Design review of a minibinder against Cys-tRNA(Pro)/Cys-tRNA(Cys) deacylase

Target, the Cys-tRNA(Pro)/Cys-tRNA(Cys) deacylase from the Terrabacteria group: MGKKENKTNALRLLEQAGIGYDLHEFNVDEKILDHQINNNRENVYKTLVTQTNTKEYVVFVVQVDQTLDLKKAAKAVGAKKIEMVAQKNLLGLTGYVHGGCSPVGMKKSFPTFIGQSCLKYDRILCSAGRVGLLMKVDRESLINYVRAKVVDVEMRQ

Starting binder: DEELLRFLENNPEYREPVLFYLLLKLKEYSPMFSSESDDELREQAEVYAEHPDAMEQLVRYAVKVIEYVAKEEQ

Predicted structure:
């Protein structure tokens, strides 16, 4: 058959850039993460798309167990206010659906920021661009590829 | 799984209500969906219903999560 597992845009781009990755499935529920990813869950990151008060889109990559501090995020960007993009608009903006949004391979280039918690880990997990699929990649390679700035924007409850 | 996907492909009028149900179940178990209101999930179901690849992704993931939870309840 000519139908193989289709690589996502994120995975194709990483391969083109010579950046290695490992794939992990089924890993967004805390209980599943504990069973599937030993105690590495602190190196799992989610991708959030936001919009400033001047209508600019900004991407934040933050630890899955933390929240984006919107006041710190606005300060990091230099905006008066920042808010989460409505889910209905995510696919058109990024090419990814909610729950499958990768910081790599979006339809457009957006300024990207990553939470400073990532500095604790050599490799981090984030969405590979399909719901329930994670890719584990070298932290510095990812930061350089997406041109991310490392910032203090994460908040524990 | 394959049977549910085939049904939804052949019966577009059921896509939105079934996808909405799956999103409500995912809200219970997945941190990626836990903060949405019911209205937001209904809107997202409309988005998935209009995009077959997105619908397939959601159905396959949701079925896996539901099956996993069912096994743990034994």
């Amino acid at each position: 058959m000519g139908k193989k597992e289709n690589k996502t845009n994120a995975l194709r781009l990483l391969e083109q850039a010579g950046i290695g990755y490992d794939l992990h499935e089924f890993n967004v529920d805390e209980k599943i993460l504990d069973h599937q990813i030993n105690n590495n869950r602190e190196n799992v990151y989610k991708t959030l798309v936001t919009q400033t008060n001047t209508k600019e889109y900004v991407v934040f990559v933050v630890q899955v167990d933390q929240t984006l501090d919107l006041k710190k995020a606005a300060k990091a960007v230099g905006a008066k206010k920042i808010e989460m993009v409505a889910q209905k608009n995510l696919l058109g903006l990024t090419g990814y659906v909610h729950g499958g949004c990768s910081p790599v391979g979006m339809k457009k280039s957006f300024p990207t920021f990553i939470g400073q918690s990532c500095l604790k880990y050599d490799r981090i997990l984030c969405s590979a661009g399909r719901v329930g699929l994670l890719m584990k990649v070298d932290r510095e390679s990812l930061i350089n590829y997406v041109r991310a700035k490392v910032v203090d924007v994460e908040m524990r409850q | 799984d394959e049977e549910l996907l085939r049904f939804l492909e052949n019966n577009p009028e059921y896509r939105e209500p079934v996808l909405f149900y799956l999103l409500l179940k995912l809200k219970e178990y997945s941190p990626m969906f836990s903060s949405e209101s019911d209205d937001e999930l209904r809107e997202q179901a409309e988005v998935y219903a209009e995009h077959p690849d997105a619908m397939e992704q959601l159905v396959r993931y949701a079925v896996k999560v539901i099956e996993y939870v069912a096994k743990e309840e034994q």

All structures and binding effects described here were computed, and none was observed experimentally.

Step 1. For the variant with Y to K at position 29, E to Y at 36 and Y to F at 61, predicted binding deteriorated. Neither it nor the starting binder could be placed reliably on the target, so no contact explained the drop. The start remained the current lead.

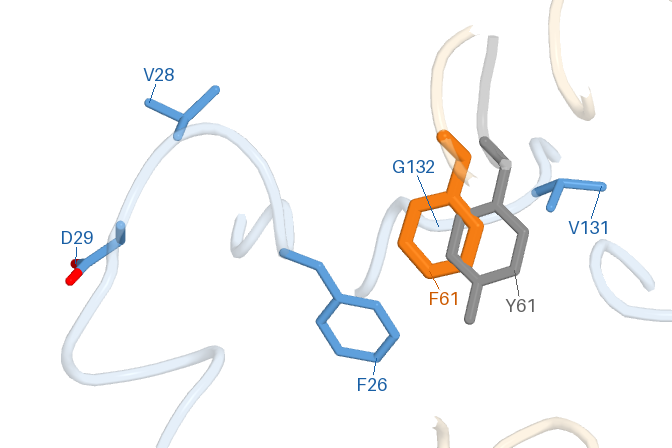
Y to F at position 61 with target F26, V131 and G132, showing the old side chain in gray, the new in orange and the target in blue. These views use one predicted model apiece and draw its polar contacts as dashes; a bond that most other predictions lack is treated as absent in the text.

Step 2. With E to Y at position 36, E to M at 43 and Y to F at 48, the modelled complex was about as stable as before. Its arrangement stayed uncertain, and the replacements were dropped.

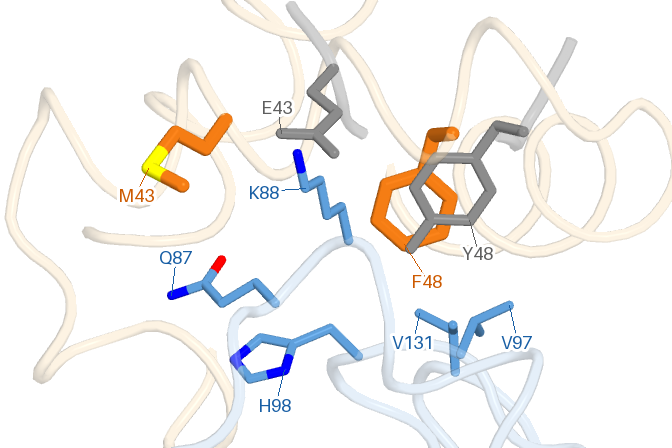
Y to F at position 48 and E to M at 43, with target Q87, K88 and H98.

Step 3. Replacing M with Y at position 32, F with T at 33 and H with M at 51 weakened predicted binding. There was again no dependable geometry to interpret, and the start was retained.

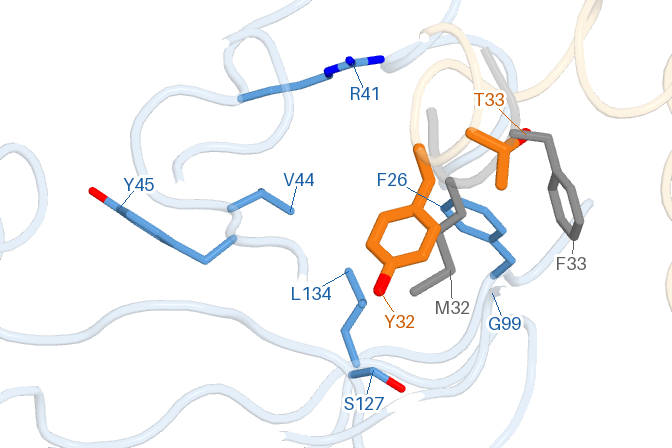
M to Y at position 32 and F to T at 33, with target F26, R41 and G99, the old binder overlaid on the new pose.

Step 4. Introducing S to H at position 30, E to W at 43 and Q to K at 44 gave looser computed binding. The binder's placement was still unresolved, leaving the cause unknown and the current lead unchanged.

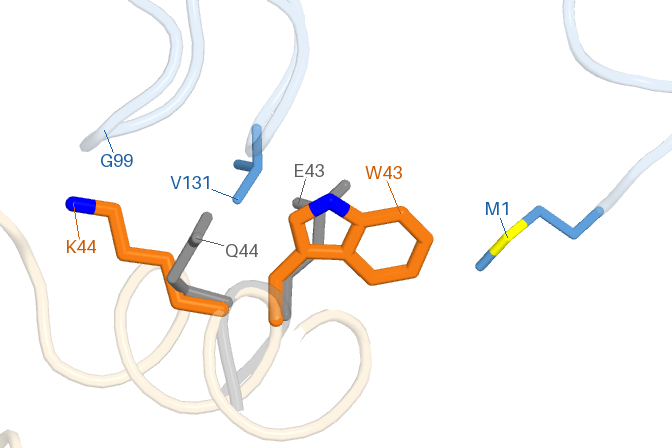
Q to K at position 44 and E to W at 43, with target G99 and V131, the old binder overlaid on the new pose.

Step 5. With Y to G at position 48, M to Y at 55 and L to V at 58, the current lead was outperformed in the prediction. A credible complex emerged, with binder V58 against target V131, while G48 and Y55 made no consistent contact. Smaller side chains at 48 and 58 may have let the binder settle, though neither was tested alone. All three were kept.

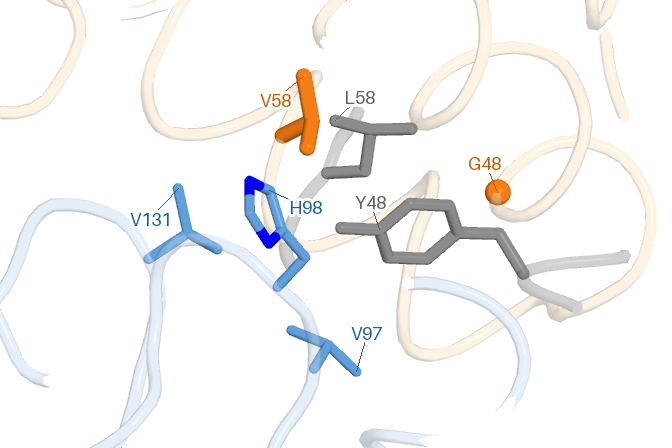
Y to G at position 48 and L to V at 58, with target V97, H98 and V131.

Step 6. For S to D at position 35, E to L at 36 and D to E at 53, binding probably improved. Binder S35 had hydrogen-bonded to the backbone of target V64; after a shift in pose, D35 lay against target K46 and L48 and formed a salt bridge with the lysine. Binder position 36 traded a hydrogen bond to target H98 for packing against Q87 and H98, while position 53 lost a faint contact. Charge pairing and nonpolar burial plausibly both helped, and this became the current lead.

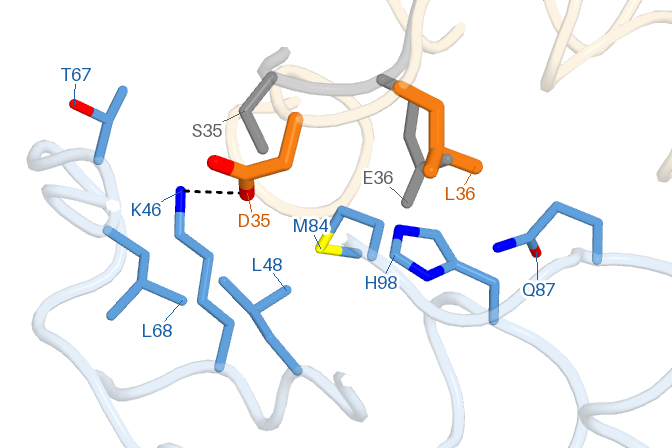
S to D at position 35 and E to L at 36, with target K46, L48, Q87 and H98, the old binder overlaid on the new pose.

Step 7. Once the binder acquired D to S at position 35, A to Q at 54 and Y to M at 55, the modelled complex was less stable. Binder S35 offered target K46 a hydrogen bond in place of the salt bridge, and M55 lost the tyrosine's contact with target V97. Binder Q54 leaned on target L91 and V97, apparently without compensating. The current lead stood.

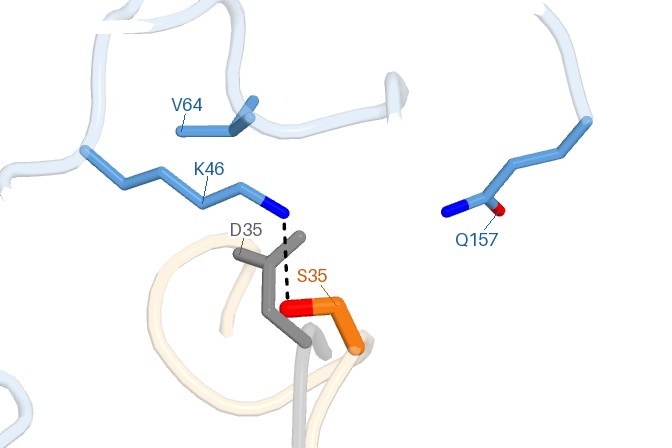
D to S at position 35, with target K46 and V64, the old binder overlaid on the new pose.

Step 8. A to G at position 62 and E to Q at 72 strengthened predicted binding. Binder E72 had been close to target D34, so a neutral amide probably relieved repulsion between the acids. Position 62 had no lasting target contact in either form, and its contribution was unclear. Both were carried forward.

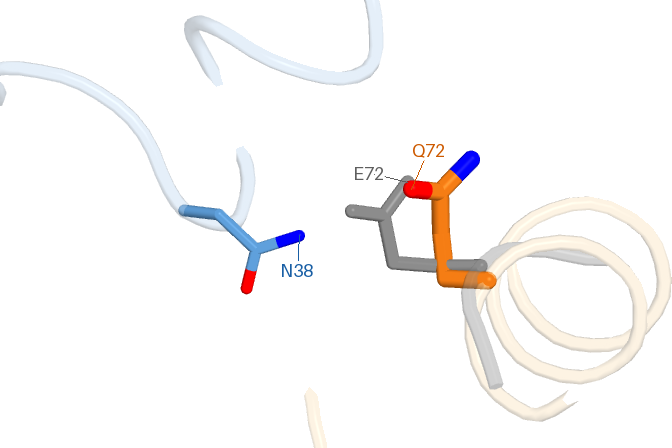
E to Q at position 72, with target N38.

Step 9. Introducing F to Y at position 20, Y to N at 29 and D to S at 35 gave much looser computed binding. The pose moved, binder S35 only grazed target K46, and position 29 lost its slight contact with target I37. Position 20 stayed off the interface. Losing the salt bridge fitted step 7, though the other replacements may have deepened the fall. None was kept.

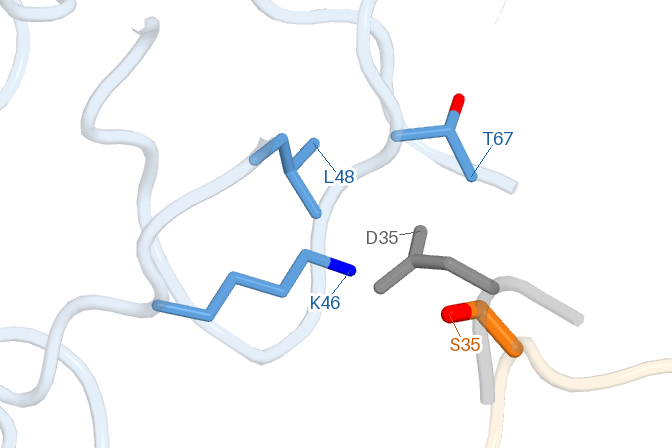
D to S at position 35, with target K46 and L48.

Step 10. Against P to H at position 31, Y to Q at 61 and V to G at 65, the current lead was predicted to be by far the better binder. Its P31 had rested against target R41 and V64, its Y61 against F26, V131 and G132, and its V65 against I37. The variant had no reliable placement, perhaps because it gave up so much nonpolar packing at once.

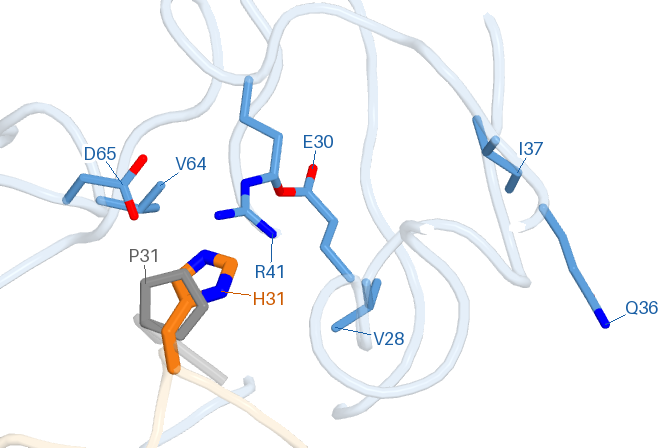
P to H at position 31, with target R41 and V64.

Step 11. For P to W at position 31, Q to E at 57 and V to E at 65, predicted binding deteriorated sharply, and the variant was discarded. Binder W31 reached target F26 and V44 and hydrogen-bonded to D34, but the pose shifted. Binder E57 lost the glutamine's hydrogen bond to the target V131 backbone, and E65 swapped packing against target I37 for an acid near D34. These costs seemingly outweighed the added contacts.

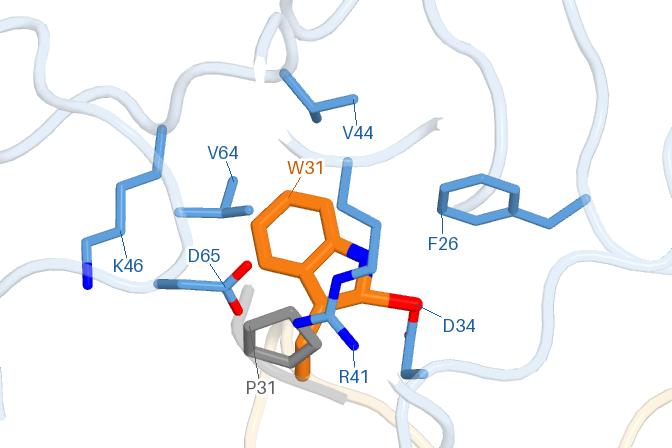
P to W at position 31, with target F26, D34, V44 and V64.

Step 12. With D to S at position 1, E to D at 56 and K to R at 71, the modelled complex was more stable. Binder positions 1 and 56 had no persistent target contacts, and R71 preserved the lysine's salt bridge with target E30. Elsewhere, binder E40 and Q44 gained interactions with target Q87, and A54 with L91. The contacts singled out no one replacement, and all three entered the current lead.

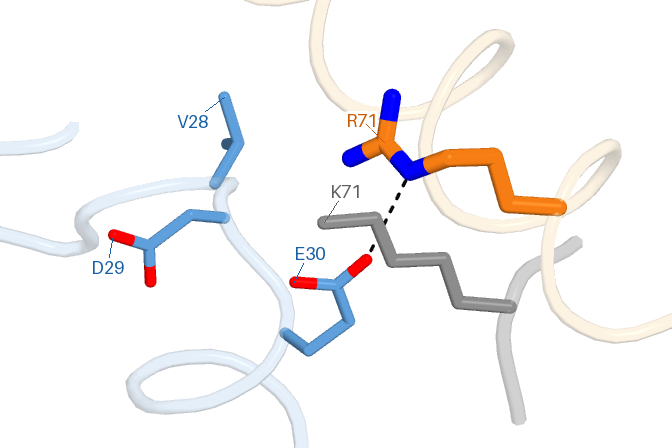
K to R at position 71, with target E30.

Step 13. L to G at position 36, Q to K at 44 and Y to F at 68 greatly weakened predicted binding and left the placement uncertain. Binder L36 had nestled against target M84, Q87 and H98, which glycine could not do. Binder Q44 had hydrogen-bonded to target Q87, and Y68 to target D34, a bond that phenylalanine lacks the hydroxyl to make. Any of these could have mattered, and the set was rejected.

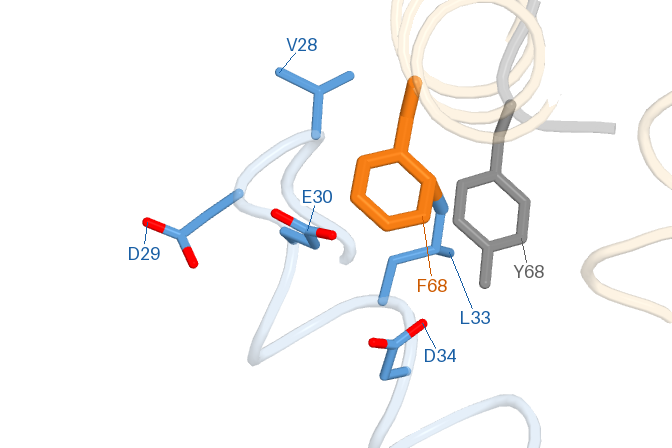
Y to F at position 68, with target E30, L33 and D34.

Step 14. Introducing P to E at position 31, F to M at 33 and A to I at 54 gave far looser computed binding, with no trustworthy pose. Binder P31 had contacted target V64, F33 had covered target H98, G99 and V131, and A54 had met target L91. Exchanging two rings for flexible side chains may have unsettled the binder loop. The current lead stayed.

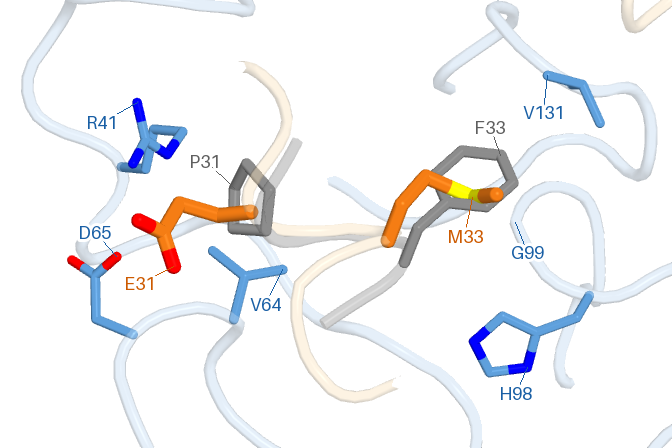
P to E at position 31 and F to M at 33, with target V64, H98, G99 and V131.

Step 15. With Q to Y at position 44, H to Q at 51 and K to F at 64, the variant fell far behind the current lead in predicted binding. Binder Y44 hydrogen-bonded to the target H98 backbone instead of Q87, Q51 still met target L91, and F64 newly reached target F26 and L33. The pose shifted, however, and binder E40 and E43 lost interactions with target Q87, suggesting that the added rings displaced a better fit.

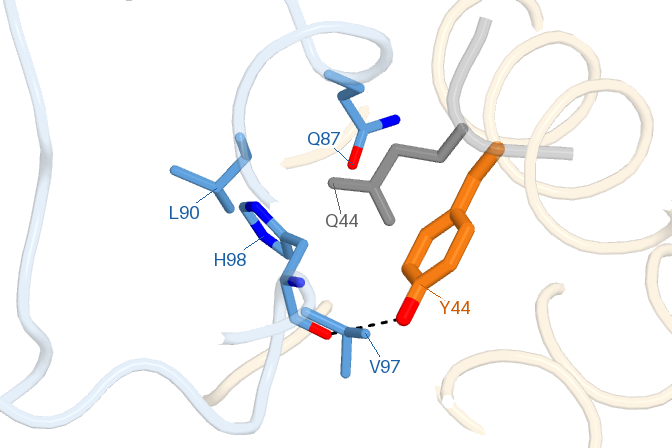
Q to Y at position 44, with target Q87 and H98.

Step 16. For A to L at position 54 and R to H at 71, binding probably deteriorated severely, so neither was kept. Binder L54 added target V97 to its contact with L91, but binder Y55 and Q57 lost V97, hinting at crowding. Binder H71, shorter and mostly uncharged, lost the salt bridge with target E30.

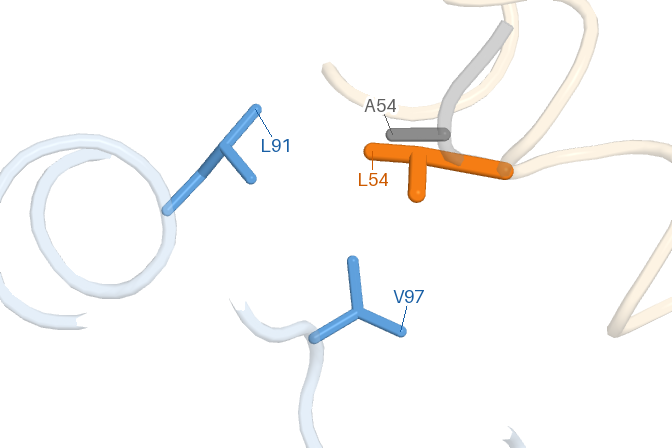
A to L at position 54, with target L91 and V97.

Step 17. With M to E at position 32, S to R at 34 and L to F at 36, the modelled complex was much less stable, and the set was dropped. Binder E32 lost the methionine's packing against target K46 and V64, R34 only brushed the target, and F36 retained target Q87 and H98 but not M84. Binder F33 and D35 also lost packing, suggesting a poorer fit across the loop.

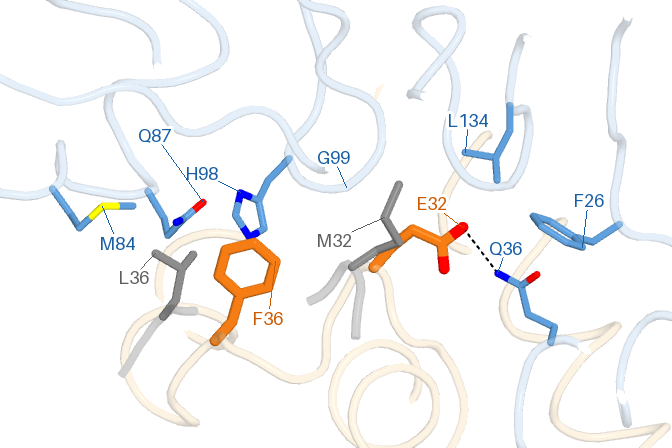
M to E at position 32 and L to F at 36, with target M84, Q87, H98 and G99.

The best design came from step 12 and carried the replacements of steps 5, 6, 8 and 12. It had a confidently modelled interface and was predicted to bind far better than the start.

Final binder: SEELLRFLENNPEYREPVLFYLLLKLKEYSPMFSDLSDDELREQAEVGAEHPEAYDQVVRYGVKVIEYVARQEQ

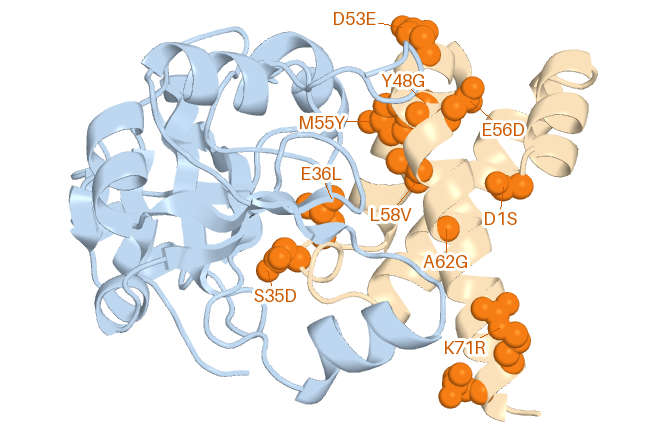
The final complex, with the target pale blue, the binder pale orange and side chains that differ from the start as orange spheres.

Replacements were always tested in groups, so preferences at single positions remained inferences. In the binder loop, the predictions favored proline at 31 and methionine at 32 against target V64, an aromatic at 33 over target H98 and G99, an acid at 35 for target K46, and leucine at 36 beside target M84, Q87 and H98. In the following helix, they favored polar E43 and Q44, hydrogen-bonded to target Q87.

Along the binder's last helix, they favored a small residue at 54 by target L91, tyrosine at 55 against target V97, an amide at 57 for the target V131 backbone, and an aromatic at 61 against target F26 and V131. The target's acidic patch suited a tyrosine hydroxyl at binder 68 for D34 and a long, basic side chain at 71 for E30.

The predictions argued against acids at binder 65 or 72 near target D34, giving up either salt bridge, replacing P31, and adding bulk at 44 or 54. Extra contacts from larger side chains repeatedly came with weaker predicted binding when established ones were lost.